Designing a minibinder for a bacterial peptidase A2 domain

A proline, its rigid ring set in a loop between an aspartate and a glycine, is the landmark of this binding site. The target is a bacterial peptidase A2 domain-containing protein, and the site also takes in a short helix and a strand whose backbone is open to hydrogen bonding. The binder is a minibinder of 63 residues. Every structure and every effect on binding described here comes from computation, not experiment.

Target sequence: MGTFRYPIVLYSPDRSRSVAIEALVDTGATYTWVPAPVLQGLGHQPSFRQRLRLADGTVIERDGTEVVVEIDGARRTTIIIFGDPGSEALLGAVTLEQFSLAPDPIARRLVPVVALMAGNKAVESFGIRQKRRGESCGSSTCGAIRSPSRRPRCDGR

Starting binder: SRLRQIAVERDEDRGTVSYYFQNADGDALAITAELTPDGYAYPSEDEVEVRDLTPEEVEAILQ

A model of the two together, with the target as the first chain:
Amino acid sequence: MGTFRYPIVLYSPDRSRSVAIEALVDTGATYTWVPAPVLQGLGHQPSFRQRLRLADGTVIERDGTEVVVEIDGARRTTIIIFGDPGSEALLGAVTLEQFSLAPDPIARRLVPVVALMAGNKAVESFGIRQKRRGESCGSSTCGAIRSPSRRPRCDGR
Amino acid sequence: SRLRQIAVERDEDRGTVSYYFQNADGDALAITAELTPDGYAYPSEDEVEVRDLTPEEVEAILQ
């Protein structure tokens, strides 16, 4: 069961068209669901099968795809599961996390949150430098913590 | 302007569901598909109808 509805924008695969729908905010749903006719009407096709565990423990499979979604002006690509015709659209936990949003059911809106990091060890590990067999690393360990990871054209643009 | 969902209509007699959208300029469309009897079959792409709506049709939907 969701708590409130919220507008989300779905883009066509080539992003030439979009529609805004009301999705029920439901953090109990891992993935976002959209009725198949809406996705198909925008031109989306199934891309993969996703295994899903229902509340009663049953495991089912549904078709899924990746869709550019816009919420409050921000755009992200997210997994959307093809839902039954006539079903509710659901805004799920994975999508909310990708947008760094949490529900405020009293105000009936989504609010920004800071994403929880896995601790500072990941950053310190880059600064400390992993030991390798053979030793004698060059001086590349100093100062260059994240330089090789930044490539704008490598991202899923 | 962006098309926004203005209504969803189930027609049990015809066994269909329709999703209606309109933008600020008044342009509107409908996406219509069959409801499946068992609830988990998808319509084929040829069975999803997309059509533009007239202003009269929009008025009827919004009342």

In the starting model, binder L3 and Q5 form backbone hydrogen bonds with target A20, while binder R2 makes a salt bridge to target E70. The binder's second and third strands lie against the target helix around P37, and the loop carrying binder Y40 and Y42 reaches target R62 and D63. Each variant is made from the running best, initially this design, and every swap is in the binder.

1. V17T replaces a valine on the binder's second strand that rests against target P85, the landmark proline, and G86. Predicted binding suffers, and the starting design stays. The threonine only grazes those residues, although binder F21 gains contact with target V38. Threonine has nearly the shape of valine, so the likely cost is a hydroxyl where the proline ring favors a methyl group.

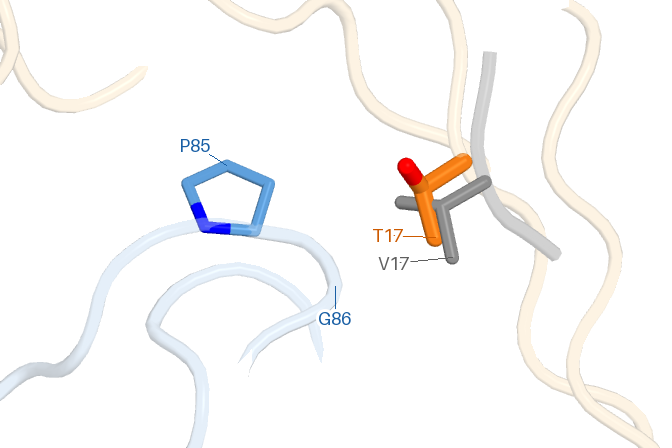
V17T beside target P85 and G86, with the old side chain in gray, the new one in orange and target residues in blue. Throughout, dashed lines are the polar contacts of just the one model drawn; the discussion ignores those that don't recur across predictions.

2. Y19L/Y40K changes two tyrosines. Binder Y19, on the second strand, lies against target P35, P37 and V38 and hydrogen bonds to the backbone of G86, while binder Y40 leans on target R62. Set against the running best, the variant is predicted to bind far worse and is dropped. It cannot be placed reliably on the target. Losing broad aromatic surfaces is a plausible cause, but this variant cannot divide the blame.

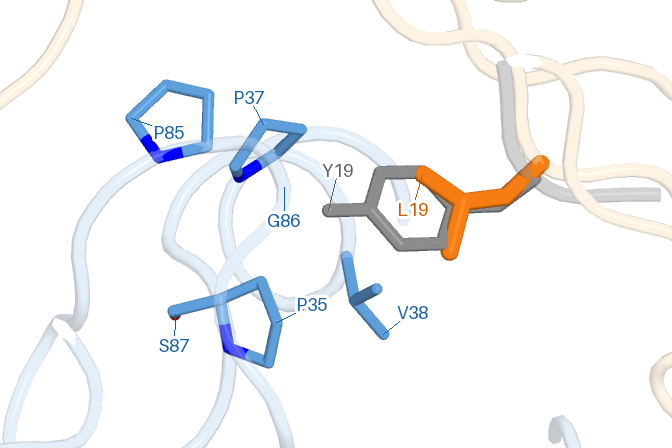
Y19L with target P35, P37, V38 and the loop from P85 to S87.

3. R4W/Q5F puts aromatic rings on the first strand, where binder R4 touches target A20 and binder Q5 pairs with the A20 backbone and touches target I21. Predicted affinity goes down, so neither swap is kept. Those contacts survive and the tryptophan adds target P7, but binder R2 loses its hydrogen bond to target S18 and binder V17 leaves target G86. The added bulk may shift the binder enough to cost more than it gains.

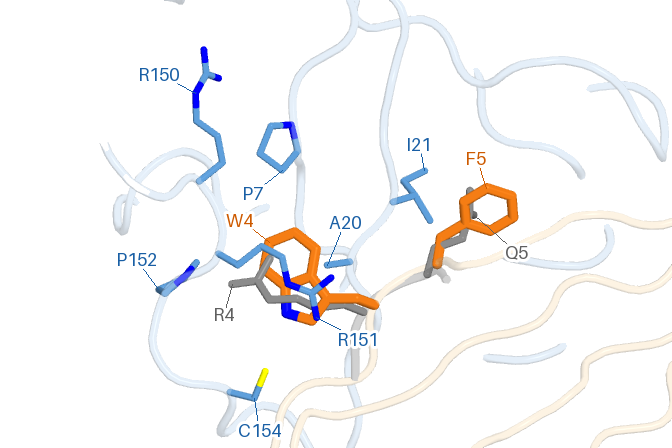
R4W/Q5F with target residues including P7, A20 and I21.

4. E34L removes a charge from the third strand, at a residue that only brushes target P85. The binder's modelled hold on the target is about the same, and the swap is not adopted. Leucine makes equally faint contact, which suggests that a hydrophobic side chain has little to bury here.

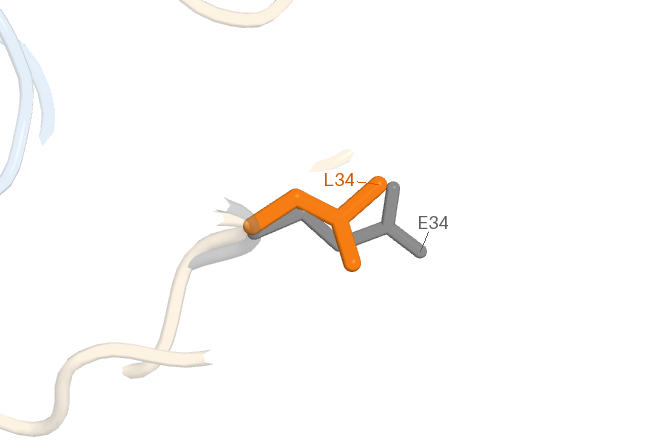
E34L, with no target residue near enough to be drawn.

5. E45W replaces a loop glutamate that hydrogen bonds to target Q45. Swapping in tryptophan is expected to leave an about equally good binder, so the running best stands. The hydrogen bond goes, and the ring settles against target Q40. One contact may roughly pay for the other.

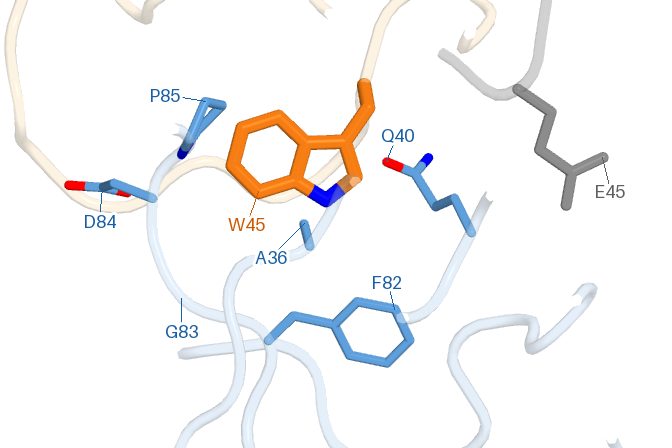
E45W near target A36, Q40, F82 and P85, with the old binder laid onto the new pose.

6. Y19N/A33Y alters two binder residues that meet target P37; the tyrosine also contacts target P35, V38 and G86. Predicted binding suffers greatly, and the variant is discarded. No dependable bound arrangement emerges. Asparagine may leave a gap while the new tyrosine crowds the helix, though neither effect is tested alone.

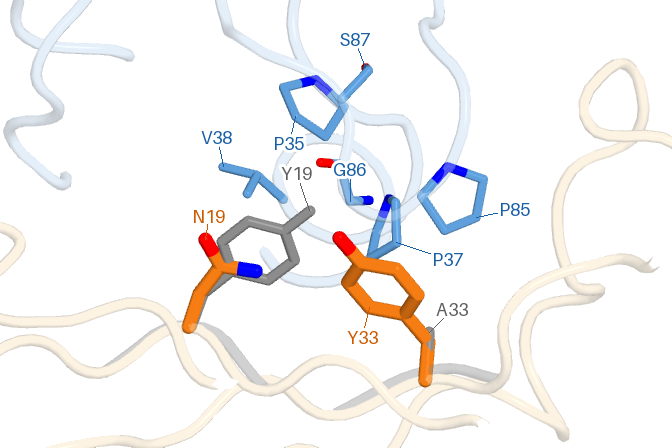
Y19N/A33Y laid onto the earlier pose, near target P35, P37, V38 and G86.

7. E45S returns to the glutamate that bonds to target Q45, this time with a small, uncharged side chain. Its computed binding is better, and it becomes the running best. Serine makes only glancing contact with target Q40. Elsewhere, binder Y42 gains target P85 and binder R2 loses its bond to target S18. Since serine touches so little, the benefit is probably indirect, with a small residue letting the loop seat more closely.

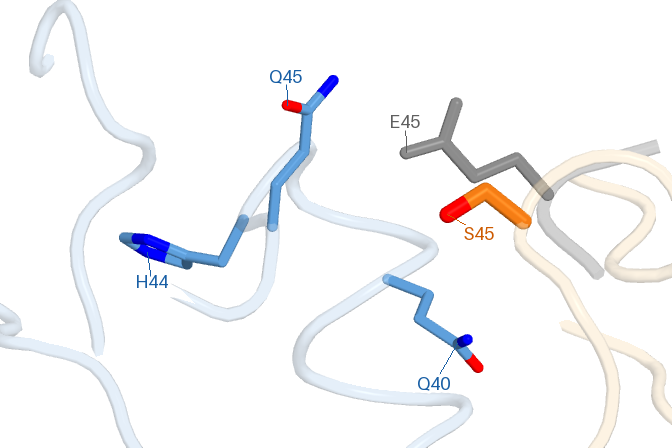
E45S beside target Q40, H44 and Q45.

8. V17L/F21Y enlarges two second-strand residues: binder V17, against target P85, and binder F21, against target V19 and I21. The predicted hold is far weaker, and both swaps are rejected. Leucine still meets P85, but the tyrosine keeps only V19. Binder T36 also loses target P85, and binder Y42 loses target Q40. A hydroxyl may suit the hydrophobic strand surface poorly, or the longer leucine may displace the binder.

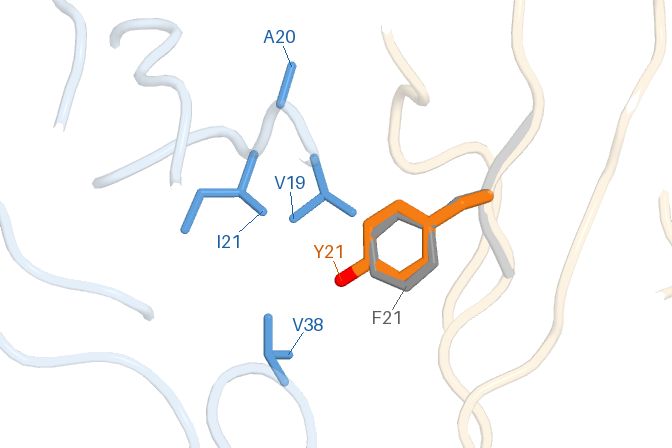
F21Y with target V19, A20, I21 and V38, the old binder overlaid on the new pose.

9. G39A adds a methyl group to a loop glycine at the fringe of target R62 and D84. The swap is expected to make a stronger binder, and it joins E45S in the running best. Alanine only skims D84, while binder R2 regains its bond to target S18. The local contacts do not explain the gain, although alanine may help by limiting the loop's flexibility.

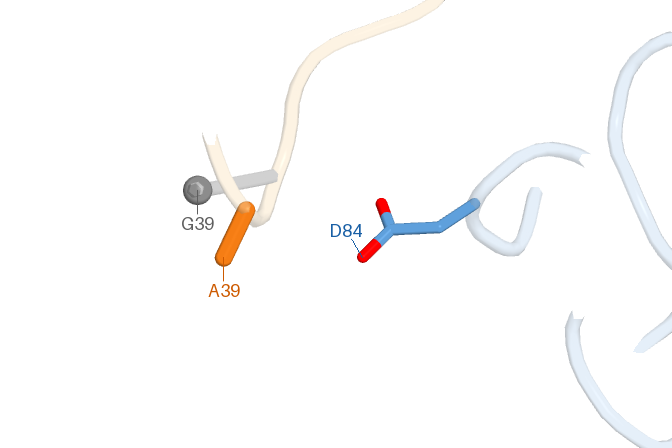
G39A beside target D84.

10. S45W puts tryptophan in place of the serine that lightly touches target Q40. Predicted binding suffers badly, and serine stays. The model finds no convincing placement for the binder. Tryptophan was neutral in variant 5, but there it competed with glutamate, and here it faces the more favorable serine in a loop that also carries G39A. The value of a swap depends on what it replaces, and perhaps on its neighbors.

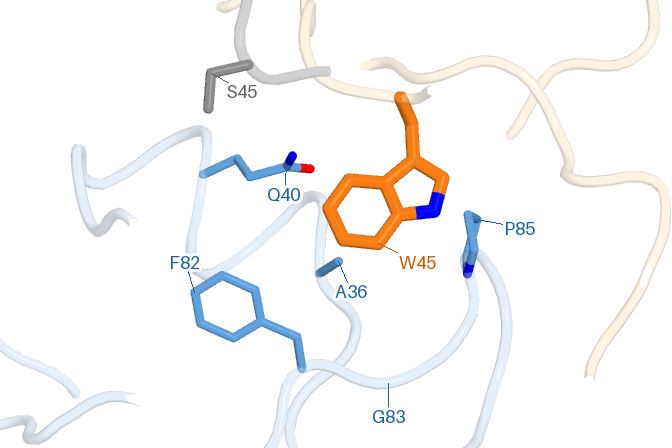
S45W laid onto the earlier pose, near target A36, Q40, F82 and P85.

11. Y40P replaces a loop tyrosine that now lies against target I60 and R62 and bonds through its backbone to target D84. Compared with the running best, its computed binding is worse, and it is set aside. Proline makes no lasting target contact, and binder Y42 loses target Q40. Proline has neither an aromatic ring nor a backbone NH, and either absence could matter.

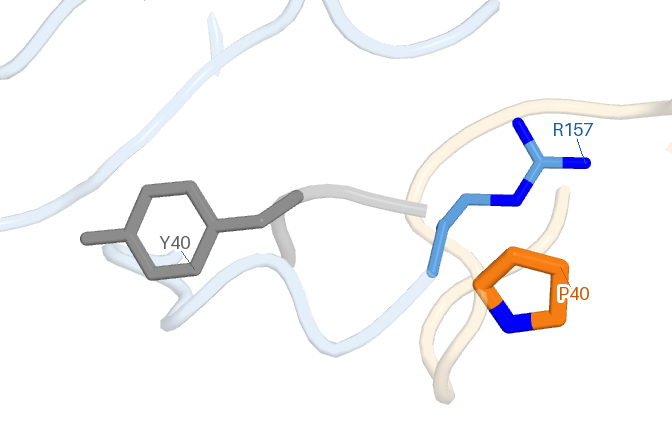
Y40P with target R157, the old binder overlaid on the new pose.

12. Y19L, now alone, replaces the tyrosine that spans target P35, P37 and V38 and bonds to G86. Predicted affinity falls sharply, so tyrosine is retained. Leucine reaches only V38, and binder R2 loses its bond to target S18. Hydrophobicity alone seems insufficient: the ring covers the prolines while its hydroxyl reaches a separate target loop. This swap could account for much of the loss in variant 2.

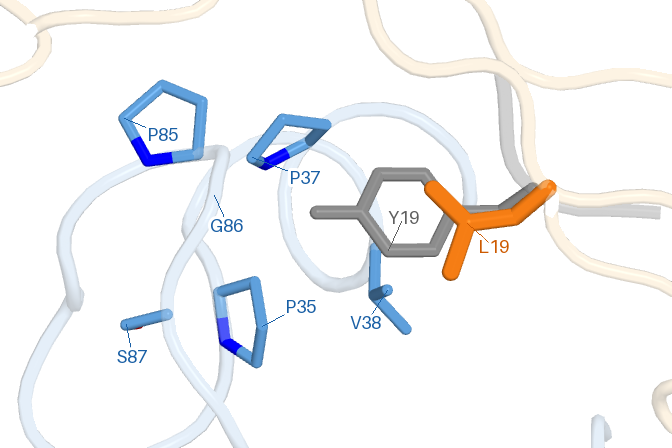
Y19L among target P35, P37, V38, P85, G86 and S87.

13. F21H/Y42N makes two positions more polar. Binder F21 covers target V19 and I21, while binder Y42 nestles among target A36, Q40, D63, F82 and P85 and hydrogen bonds to D63. The modelled hold is much weaker, and the running best stands. Histidine keeps only V19, and asparagine scarcely reaches target R49 and D63. Binder V50 loses target G41, though binder L3 gains a backbone bond to target S18. Lost nonpolar contact at either swapped position could be responsible.

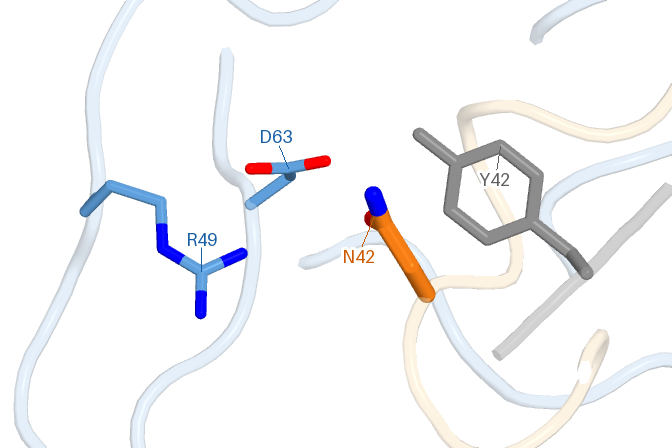
Y42N with target R49 and D63, the old binder overlaid on the new pose.

14. Y19I/Y40N replaces the tyrosine bridging the target helix and G86, along with the one contacting target I60, R62 and D84. These swaps are expected to leave a far weaker binder and are not kept. Isoleucine touches only target V38, asparagine sits at the margin of target E61 and R62, and binder Y42 loses target Q40. Isoleucine appears to share leucine's lack of reach, although Y40N may contribute too.

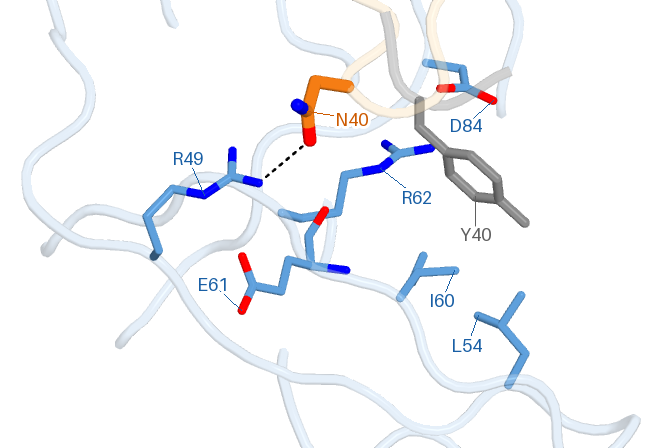
Y40N with target residues including L54, I60, R62 and D84.

15. E34P/A41D changes a third-strand glutamate that brushes target P85 and a loop alanine that brushes target D84 and P85. Predicted binding improves, and both swaps enter the running best. The proline remains peripheral, but binder D41 forms a backbone hydrogen bond to target D84, and binder P43 gains target P85. Two aspartates would ordinarily repel, so a better loop conformation is a likelier explanation than side-chain attraction. Either swap, or both, could produce it.

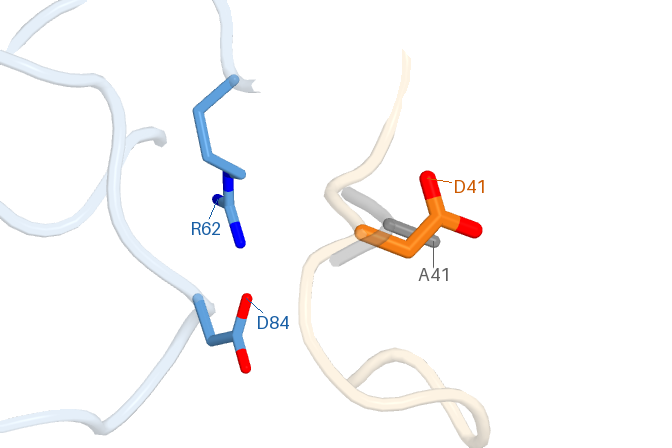
A41D beside target R62 and D84.

16. P43K replaces the loop proline that touches target P85 and bonds through its backbone to target Q40. Against the running best, its binding is predicted to be worse, and proline stays. Lysine only grazes target Q45 and P46. Binder T36 loses target P85, and binder Y40 loses target L54 and I60. These scattered losses suggest that the proline's rigidity positions the surrounding loop.

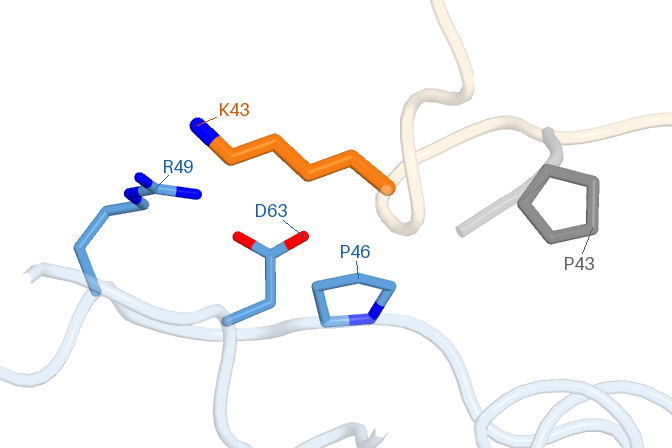
P43K with target P46, R49 and D63, the old binder overlaid on the new pose.

17. V17L/L29F enlarges the valine against target P85 and a third-strand leucine that hardly reaches target R17. Predicted affinity drops, and the variant is not carried forward. Binder L17 keeps P85 and the phenylalanine gains target V19, but binder L35 and T36 leave P85 and binder Y40 leaves target L54. The T36 contact also vanishes in variant 8, hinting that leucine at position 17 crowds its neighbors, though neither variant isolates that swap.

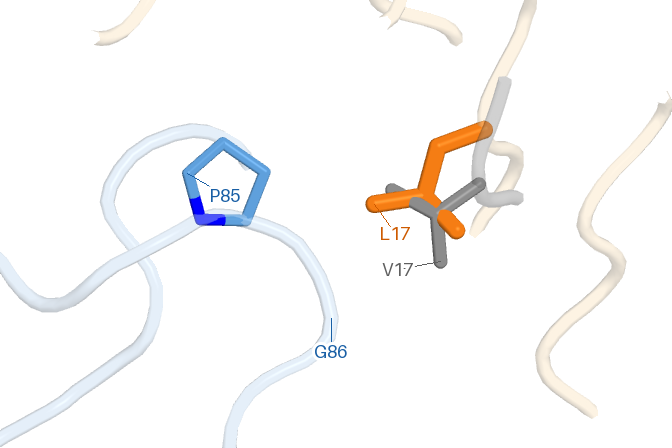
V17L beside target P85 and G86.

18. A33L/Y42L replaces the alanine against target P37 and the tyrosine lodged among target A36, Q40, D63, F82 and P85. The computed hold is far weaker, and both swaps are dropped. The complex is too uncertain for new contacts to be read. Leucine may be too large for the first position and too short for the second, where it also lacks a hydroxyl for D63.

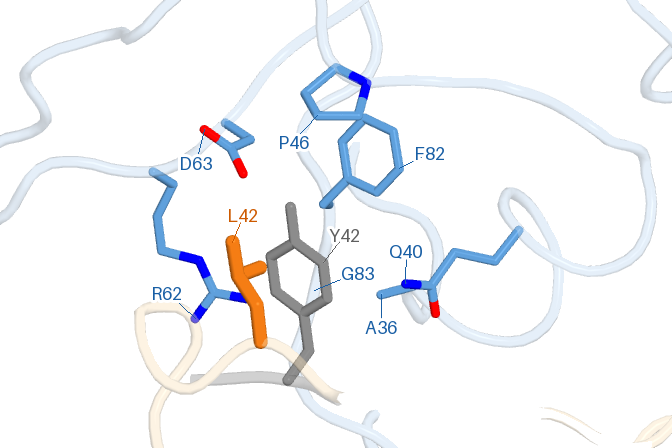
Y42L laid onto the earlier pose, near target A36, Q40, D63 and F82.

19. L3V shortens a residue near the binder's N terminus that touches target V19 and pairs with the backbone of target A20. Swapping in valine is predicted to leave a much weaker binder, so leucine remains. Valine still meets V19, but the backbone bond is gone. Binder R2 loses its bond to target S18 and binder R4 leaves A20, while binder F21 gains target V38. Branching close to the backbone probably nudges this segment away from the target strand.

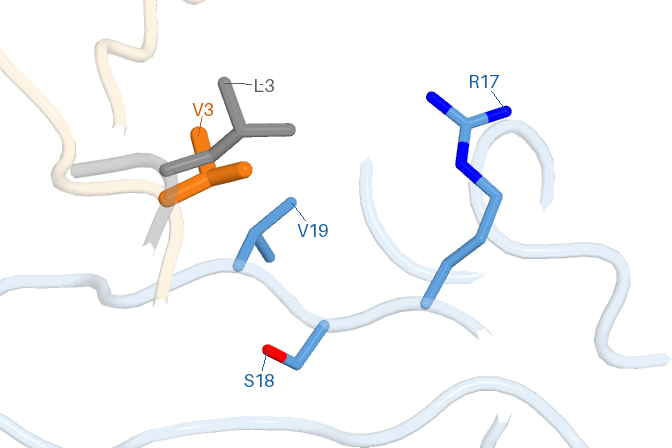
L3V beside target R17, S18 and V19.

The best design overall is variant 15, which carries E34P/G39A/A41D/E45S. It is predicted to bind far better than the start, and its interface is modelled with confidence.

Final binder: SRLRQIAVERDEDRGTVSYYFQNADGDALAITAPLTPDAYDYPSSDEVEVRDLTPEEVEAILQ

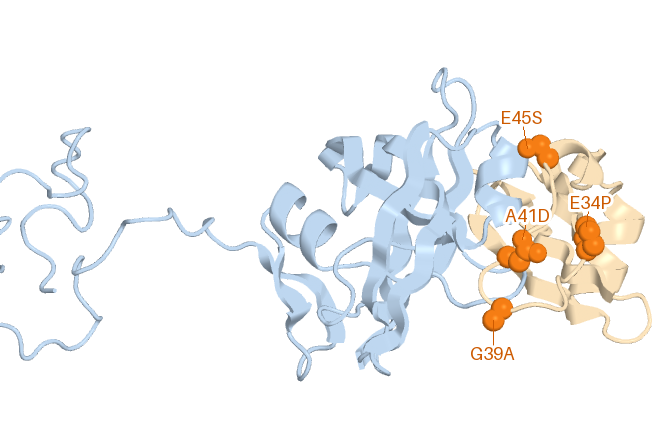
The final complex, with the target in pale blue, the binder in pale orange and side chains that differ from the start as orange spheres.

The predictions favor a binder that engages the target's strand, helix and P85 loop together. Along the strand, they favor backbone pairing of binder positions 3 and 5 with target A20, leucine over valine at 3, and a nonpolar ring at 21 over target V19 and I21. Binder R2 supplies a salt bridge to target E70, though it also sits near the like charge of target R75 and is never varied.

Between the helix and the loop, the clearest preference is for tyrosine at binder position 19, with its ring on target P35, P37 and V38 and a hydrogen bond to G86. The models also favor valine at 17 against target P85, tyrosine at 40 along target I60 and R62, tyrosine at 42 beside target D63 and F82, and a small residue at 33. The evidence for positions 21, 33 and 42 comes only from paired swaps.

The predicted gains come from residues in and near the loop that presents binder Y40 and Y42: alanine at 39, serine at 45, and proline at 34 together with aspartate at 41. That loop also does better keeping its proline at 43. The predictions argue against trading the interface tyrosines for smaller side chains, placing proline at 40 or threonine at 17, and adding bulk at 45 or along the first strand.